# Side-chain swaps in a minibinder against RuvC

A binder to this site on bacterial RuvC, the endonuclease that resolves Holliday junctions, faced a mixed chemical problem. It had to cover nonpolar side chains on helices while also accommodating basic residues and the exposed backbone of neighbouring loops. All structures and outcomes described here were computed, and none was measured.

Target sequence: MIVLGIDPGTVVTGYGLIKLEDNLVRPIHFGVIRMKSKSHLHTRLKKIYDELTKIIQANKPEAVALEGVFYSRNVKTALHIGHARGAAILAAENYGIHVHEYSPRQVKQAVTGKGAASKEQVQLMTQRLLHMSDPPTPLDTSDALAIAICHLIKTEKCIRF

Starting sequence of the 90-residue minibinder: NNDAFIDALIEIYFGHRNLAYMAAEASGGDPKLAERLLKKVVKEAGKSVAALIKEGKKNGVDEEFLKMAEDMLDQLKKYAEELLEEVKNQ

Predicted starting complex, target first:
Amino acid sequence: MIVLGIDPGTVVTGYGLIKLEDNLVRPIHFGVIRMKSKSHLHTRLKKIYDELTKIIQANKPEAVALEGVFYSRNVKTALHIGHARGAAILAAENYGIHVHEYSPRQVKQAVTGKGAASKEQVQLMTQRLLHMSDPPTPLDTSDALAIAICHLIKTEKCIRF
Amino acid sequence: NNDAFIDALIEIYFGHRNLAYMAAEASGGDPKLAERLLKKVVKEAGKSVAALIKEGKKNGVDEEFLKMAEDMLDQLKKYAEELLEEVKNQ
């Protein structure tokens, strides 16, 4: 079973692929999709969609895990994150892949036991869970991997790391 | 060091999480047996986490990771409660 985790953003979108095989969880591939901050929004959205489509075609994930809706005091930031989420959802929908949403609190709870954990605690736990010699960087990739791990913890009965 | 502590915590938590699922399955839908088996798994996890915290304090592990171990034990207890409720509702 392959899960694609996505940390959406219109300047940087993080992604992480993990595989569950014989109850064992391992990373396959992770990285970021970087956009030019000066480019028009729709150009950035097209890049997110196109790059996620390539990742989906190459890896054929059975599920997509996406960070759920959260509220921001900055309306512009909230709208941009919403647009990036839309591009990711459409890329998955084109392949009939179900999108699962998890709140930031759910992801932190699943990975560290505490919903109010710091991003640094989540990054370290994600590194150790996946047996990485270095923390996944940038932080957006760590967040994307953590979202995918959260999906497996919530949906699978027996898992090992 | 913190890394070794975290690695041990992961092994304890997911090891006992898997044992809790197996205990619930082994109950054969009997809530009394499921409760007894699940309490035993949680008790053993508690002993392992307590020993890990004691050793971590001795080795200078950061408080935030000692607290994380307690939080993950609480999460295991909640998971065991959920498994028991599933058995009761079969």

The binder met the target through its first and third helices. Helix 1 ran from target Leu124 and Arg128 to the C-terminal loop around Cys158, while helix 3 lay against target Gln109, the stretch from Thr112 to Lys114, and the helix bearing Met125. Each variant was made from, and compared with, the best design so far, called the template.

## Glu64→Asp

With Glu64→Asp, computed binding was essentially unchanged. This helix 3 residue only grazed target Gln121, both before and after the swap, so shortening the acidic side chain probably had little to disturb. The template kept Glu64.

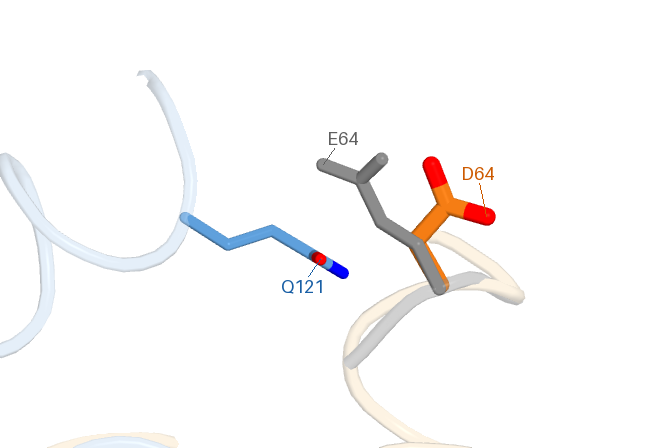
Glu64→Asp beside target Gln121, with the old side chain in gray, the new one in orange and the target in blue. Dashes in these pictures mark polar contacts in a single prediction; the text counts only contacts that most of the models share.

## Tyr21→Met

The Tyr21→Met variant was predicted to bind more weakly. Like tyrosine, methionine rested against target Lys157 and Cys158 from helix 1. However, binder Arg17 lost its hydrogen bonds to the backbone of target Glu156 and Lys157, and a new salt bridge from binder Glu25 to Lys157 apparently did not compensate. The rigid ring may have steadied this loop better than a flexible chain could. Tyr21 stayed.

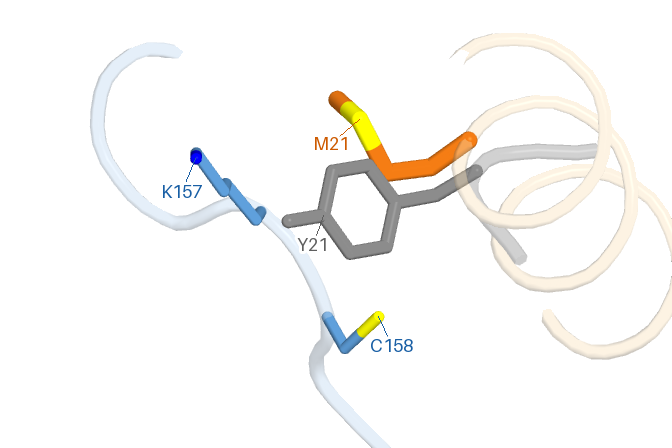
Tyr21→Met with target Lys157 and Cys158.

## Phe14→Trp/Met68→Phe

Phe14→Trp/Met68→Phe sent computed binding sharply down. In the template, Phe14 on helix 1 sat among target Leu129, Ile153, Ile159 and Phe161, while Met68 on helix 3 touched target Thr112, Gln121 and Met125. The variant could not be placed reliably on the target, leaving its contacts unknown. Either larger side chain might have crowded the interface, and neither was retained.

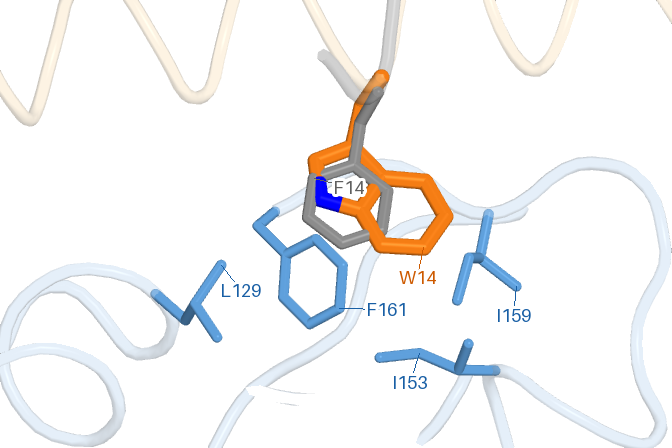
Phe14→Trp among target Leu129, Ile153, Ile159 and Phe161.

## Asn18→Asp

After Asn18→Asp, computed binding went down. At this helix 1 position, both residues touched target Cys158 and hydrogen-bonded to the backbone of Ile159, so the contacts did not explain the loss. One possibility is that a carboxylate, which is costlier to strip of water and cannot donate hydrogen bonds, suited the loop less well than a neutral amide. Asn18 was kept.

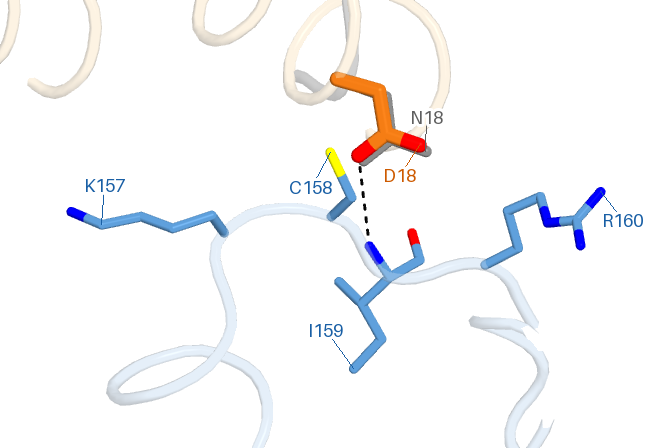
Asn18→Asp beside the target segment from Lys157 to Arg160.

## Ile10→Thr

The Ile10→Thr variant was predicted to bind much more weakly and was discarded. Ile10, on helix 1, had lain against target Met125, Arg128 and Leu129; with threonine, no dependable bound arrangement emerged. Threonine is also branched, but it is smaller and carries a hydroxyl, which probably made it a poor match for this largely nonpolar surface.

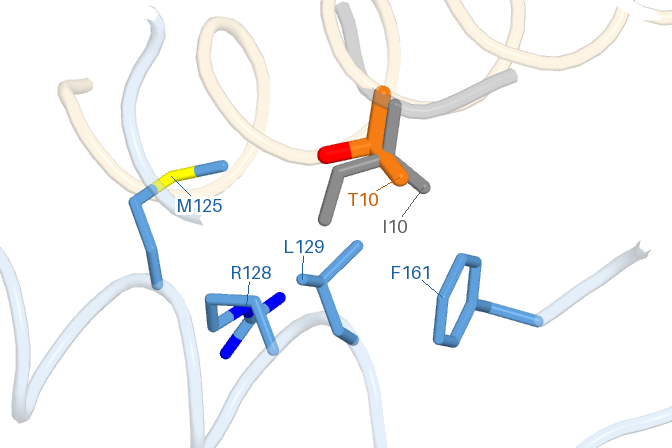
Ile10→Thr with target Met125, Arg128, Leu129 and Phe161.

## Phe14→Val

For Phe14→Val, computed binding fell steeply. The phenyl ring had reached into the hydrophobic cluster of target Leu129, Ile153, Ile159 and Phe161. Valine, though nonpolar, was presumably too short to do the same, but the variant's position on the target was too uncertain to confirm this. Phe14 remained.

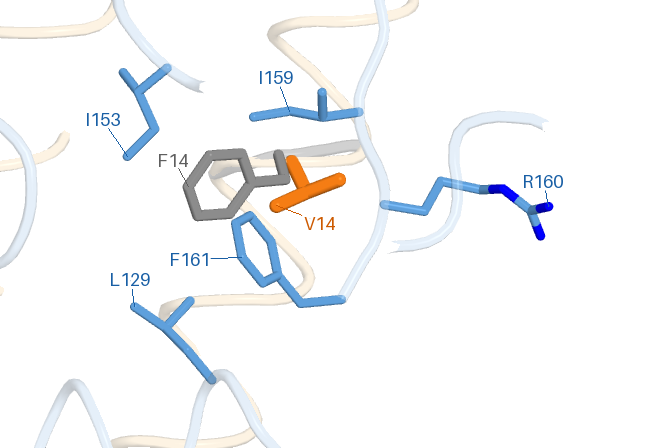
Phe14→Val, laid onto the earlier design's pose, with target Leu129, Ile153, Ile159, Arg160 and Phe161.

## Phe65→Leu

The Phe65→Leu variant was predicted to bind more tightly and became the template. Both side chains contacted target Leu124 from helix 3, so no new partner accounted for the gain. Leucine may have fitted more comfortably beside Leu124, or within the binder itself, while keeping the position nonpolar.

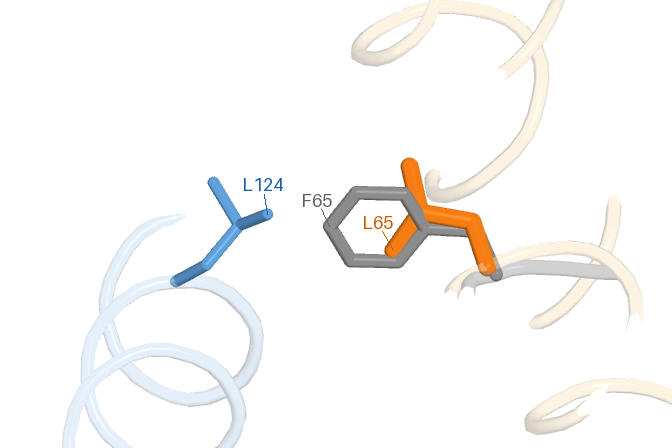
Phe65→Leu next to target Leu124.

## Asn18→His

On the new template, Asn18→His brought computed binding far down. Histidine still touched target Cys158, but the hydrogen bond to the Ile159 backbone disappeared. A salt bridge gained between binder Glu86 and target Lys157 did not rescue the variant. Together with the aspartate result, this suggested that the loop favored both the geometry and the neutrality of asparagine, which was retained.

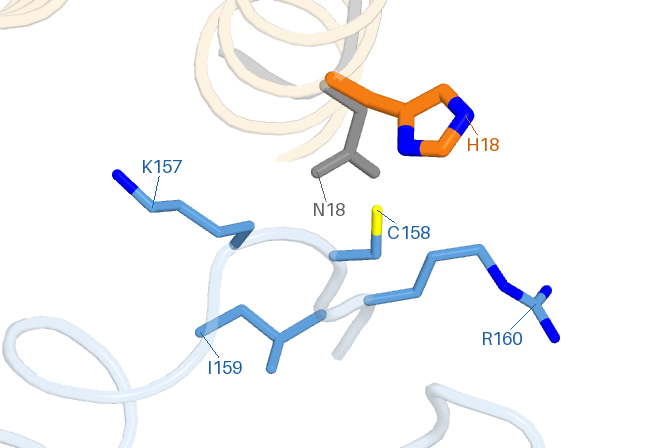
Asn18→His with target Lys157, Cys158, Ile159 and Arg160.

## Glu64→Arg

Glu64→Arg left computed binding about where it was, and the swap was not adopted. Arginine, like glutamate, made only marginal contact with target Gln121. Since neither shortening the side chain nor reversing its charge mattered much, the position appeared to be peripheral.

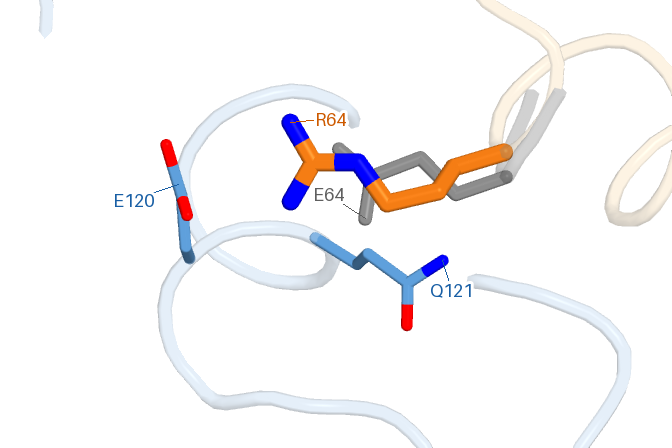
Glu64→Arg near target Glu120 and Gln121.

## Asn18→Glu/Asp71→Thr

The Asn18→Glu/Asp71→Thr variant was predicted to bind far more weakly and was set aside. In the template, Asn18 bonded to the backbone of target Ile159, and Asp71 on helix 3 lay against target Gly113 and Lys114. No trustworthy complex was obtained for the pair. A longer, charged residue at position 18 was a plausible cause, given the earlier swaps there, but removing an acid beside Lys114 could also have contributed.

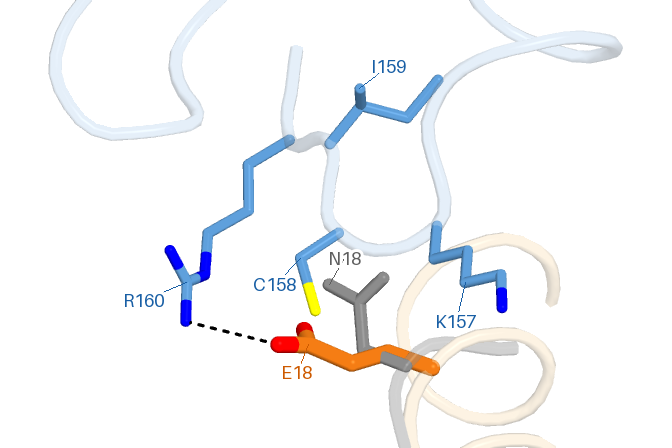
Asn18→Glu alongside target residues Lys157 to Arg160.

## Tyr21→Leu/Gln75→Tyr

With Tyr21→Leu/Gln75→Tyr, computed binding went down. Leucine preserved the contacts with target Lys157 and Cys158. On helix 3, Gln75 had touched target Gly113 and hydrogen-bonded to the backbone of Gln109; tyrosine spread across Gln109, Ala110 and Gly113 without that bond. The cost could have come from the missing bond, the missing ring at position 21, or both. Neither swap was carried forward.

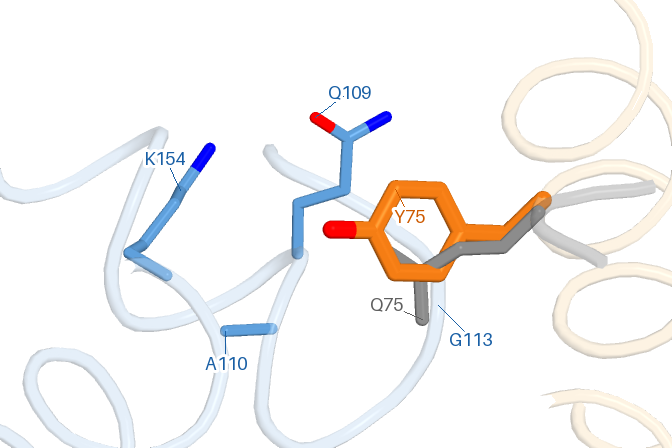
Gln75→Tyr with target Gln109, Ala110, Gly113 and Lys154.

## Ile10→Tyr

Ile10→Tyr caused a large drop in computed binding. Whereas isoleucine had nestled against target Met125, Arg128 and Leu129, the tyrosine variant had no well-defined placement. Its long, hydroxyl-tipped ring was probably too bulky or too polar for the space. Read alongside threonine, it pointed to a need for a medium-sized, wholly nonpolar side chain, and Ile10 stayed.

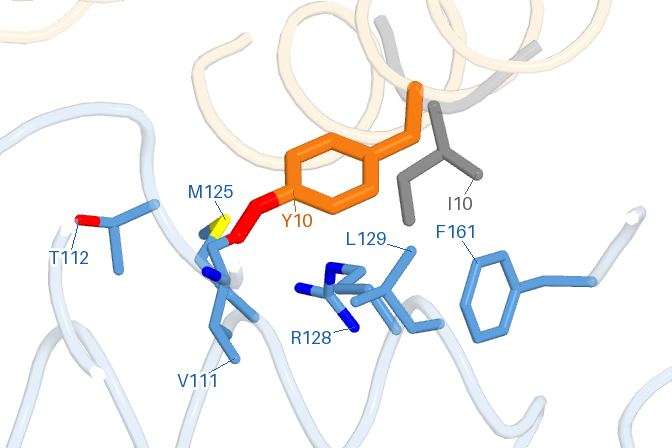
Ile10→Tyr amid target Val111, Thr112, Met125, Arg128, Leu129 and Phe161.

## Asp3→Asn/Met72→Phe

The Asp3→Asn/Met72→Phe variant was predicted to bind more tightly, and both swaps joined Leu65 in the template. On helix 1, Asn3 still touched target Arg128 but lacked the salt bridge that aspartate had made. On helix 3, Phe72 kept methionine's contacts with target Thr112 and Met125 and added Gly113.

Elsewhere, binder Ile6 gained contact with target Met125, binder Met68 lost contact with target Gln121, and binder Arg17 lost its hydrogen bond to the backbone of target Lys157. Broader packing by the phenyl ring may have outweighed these losses, but neither swap was tested alone, so the gain could be assigned only to the pair.

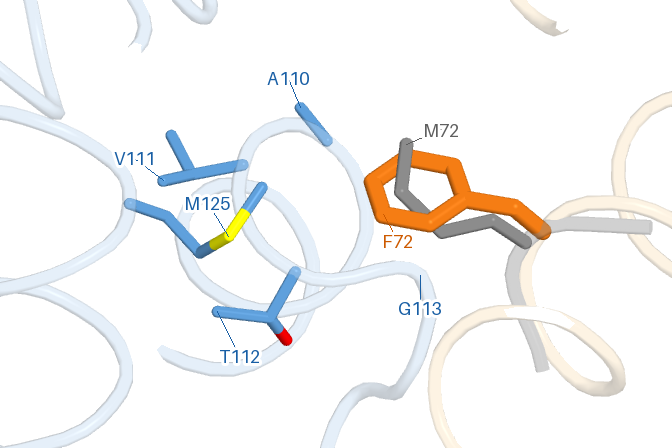
Met72→Phe with target Ala110, Val111, Thr112, Gly113 and Met125.

## Gln75→Glu

Gln75→Glu made no appreciable difference to computed binding. In this template, Gln75 simply rested against target Gln109; glutamate kept that contact and added a hydrogen bond to it. The cost of partly desolvating a charge may have cancelled the benefit of the bond. The template kept Gln75.

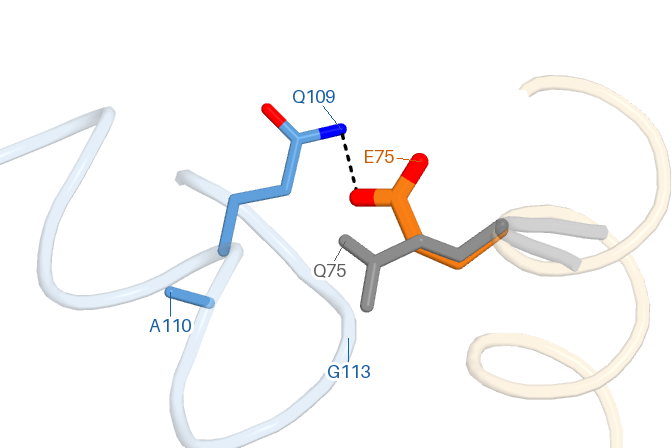
Gln75→Glu beside target Gln109, Ala110 and Gly113.

## Asn18→Thr/Gln75→Glu

For Asn18→Thr/Gln75→Glu, computed binding went down sharply, and the template stood. Asn18 had engaged target Cys158 and Ile159, and Gln75 had touched target Gln109, but the variant's complex was too uncertain to interpret. Because Gln75→Glu alone had been neutral on the same template, Asn18→Thr was the likely cause. Threonine's short, branched side chain probably could not reproduce the amide's bond to the loop backbone.

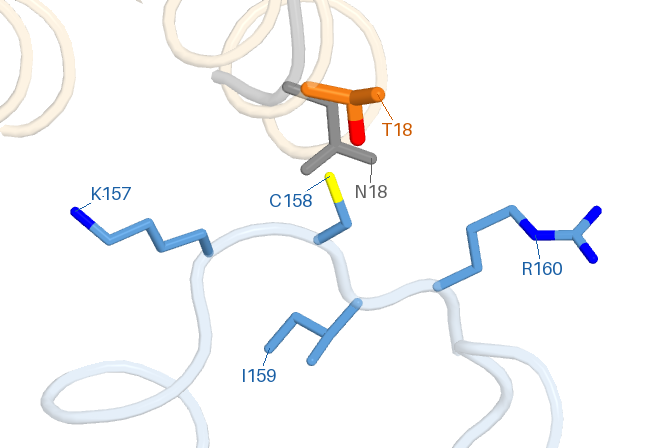
Asn18→Thr with target Lys157, Cys158, Ile159 and Arg160.

## The resulting design and the preferences of the site

The best design overall carried Asp3→Asn/Phe65→Leu/Met72→Phe. It was predicted to bind more tightly than the starting design, and its interface was modelled with confidence.

Final sequence: NNNAFIDALIEIYFGHRNLAYMAAEASGGDPKLAERLLKKVVKEAGKSVAALIKEGKKNGVDEELLKMAEDFLDQLKKYAEELLEEVKNQ

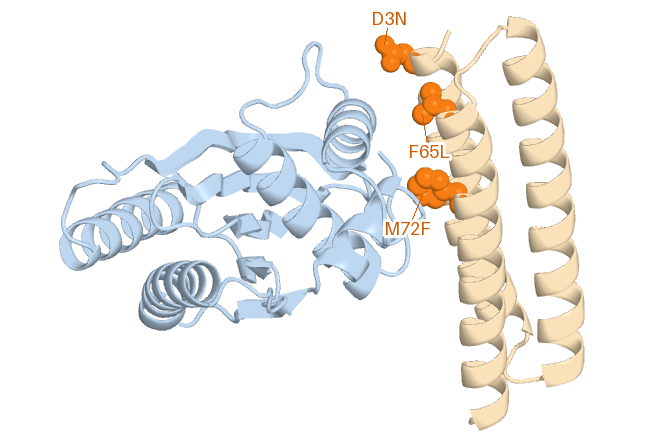
The whole final complex, with the target in pale blue, the binder in pale orange and the side chains that differ from the start as orange spheres.

The predictions favored a closely fitted nonpolar core on binder helix 1: a medium-sized aliphatic residue at position 10 against target Met125 and Leu129, and a phenyl ring at position 14 among target Leu129, Ile153, Ile159 and Phe161. At the target's C-terminal loop, they favored binder Asn18, whose neutral amide bonded to the backbone, and the aromatic Tyr21. Binder Ile6, Asp7 and Arg17 supplied packing, a salt bridge and backbone hydrogen bonding, respectively, but were never varied.

On helix 3, the predictions preferred leucine to phenylalanine at position 65, although Leu65 was not among the final contacts. They also favored Phe72 over target Thr112, Gly113 and Met125, at least in combination with Asn3. Binder position 64 tolerated either charge, and position 75 accepted an amide or an acid. The changes to avoid, on this computed evidence, were a small polar or bulky aromatic residue at 10, a short side chain at 14, joint enlargement of 14 and 68, loss of the ring at 21, and any of the tested replacements for Asn18.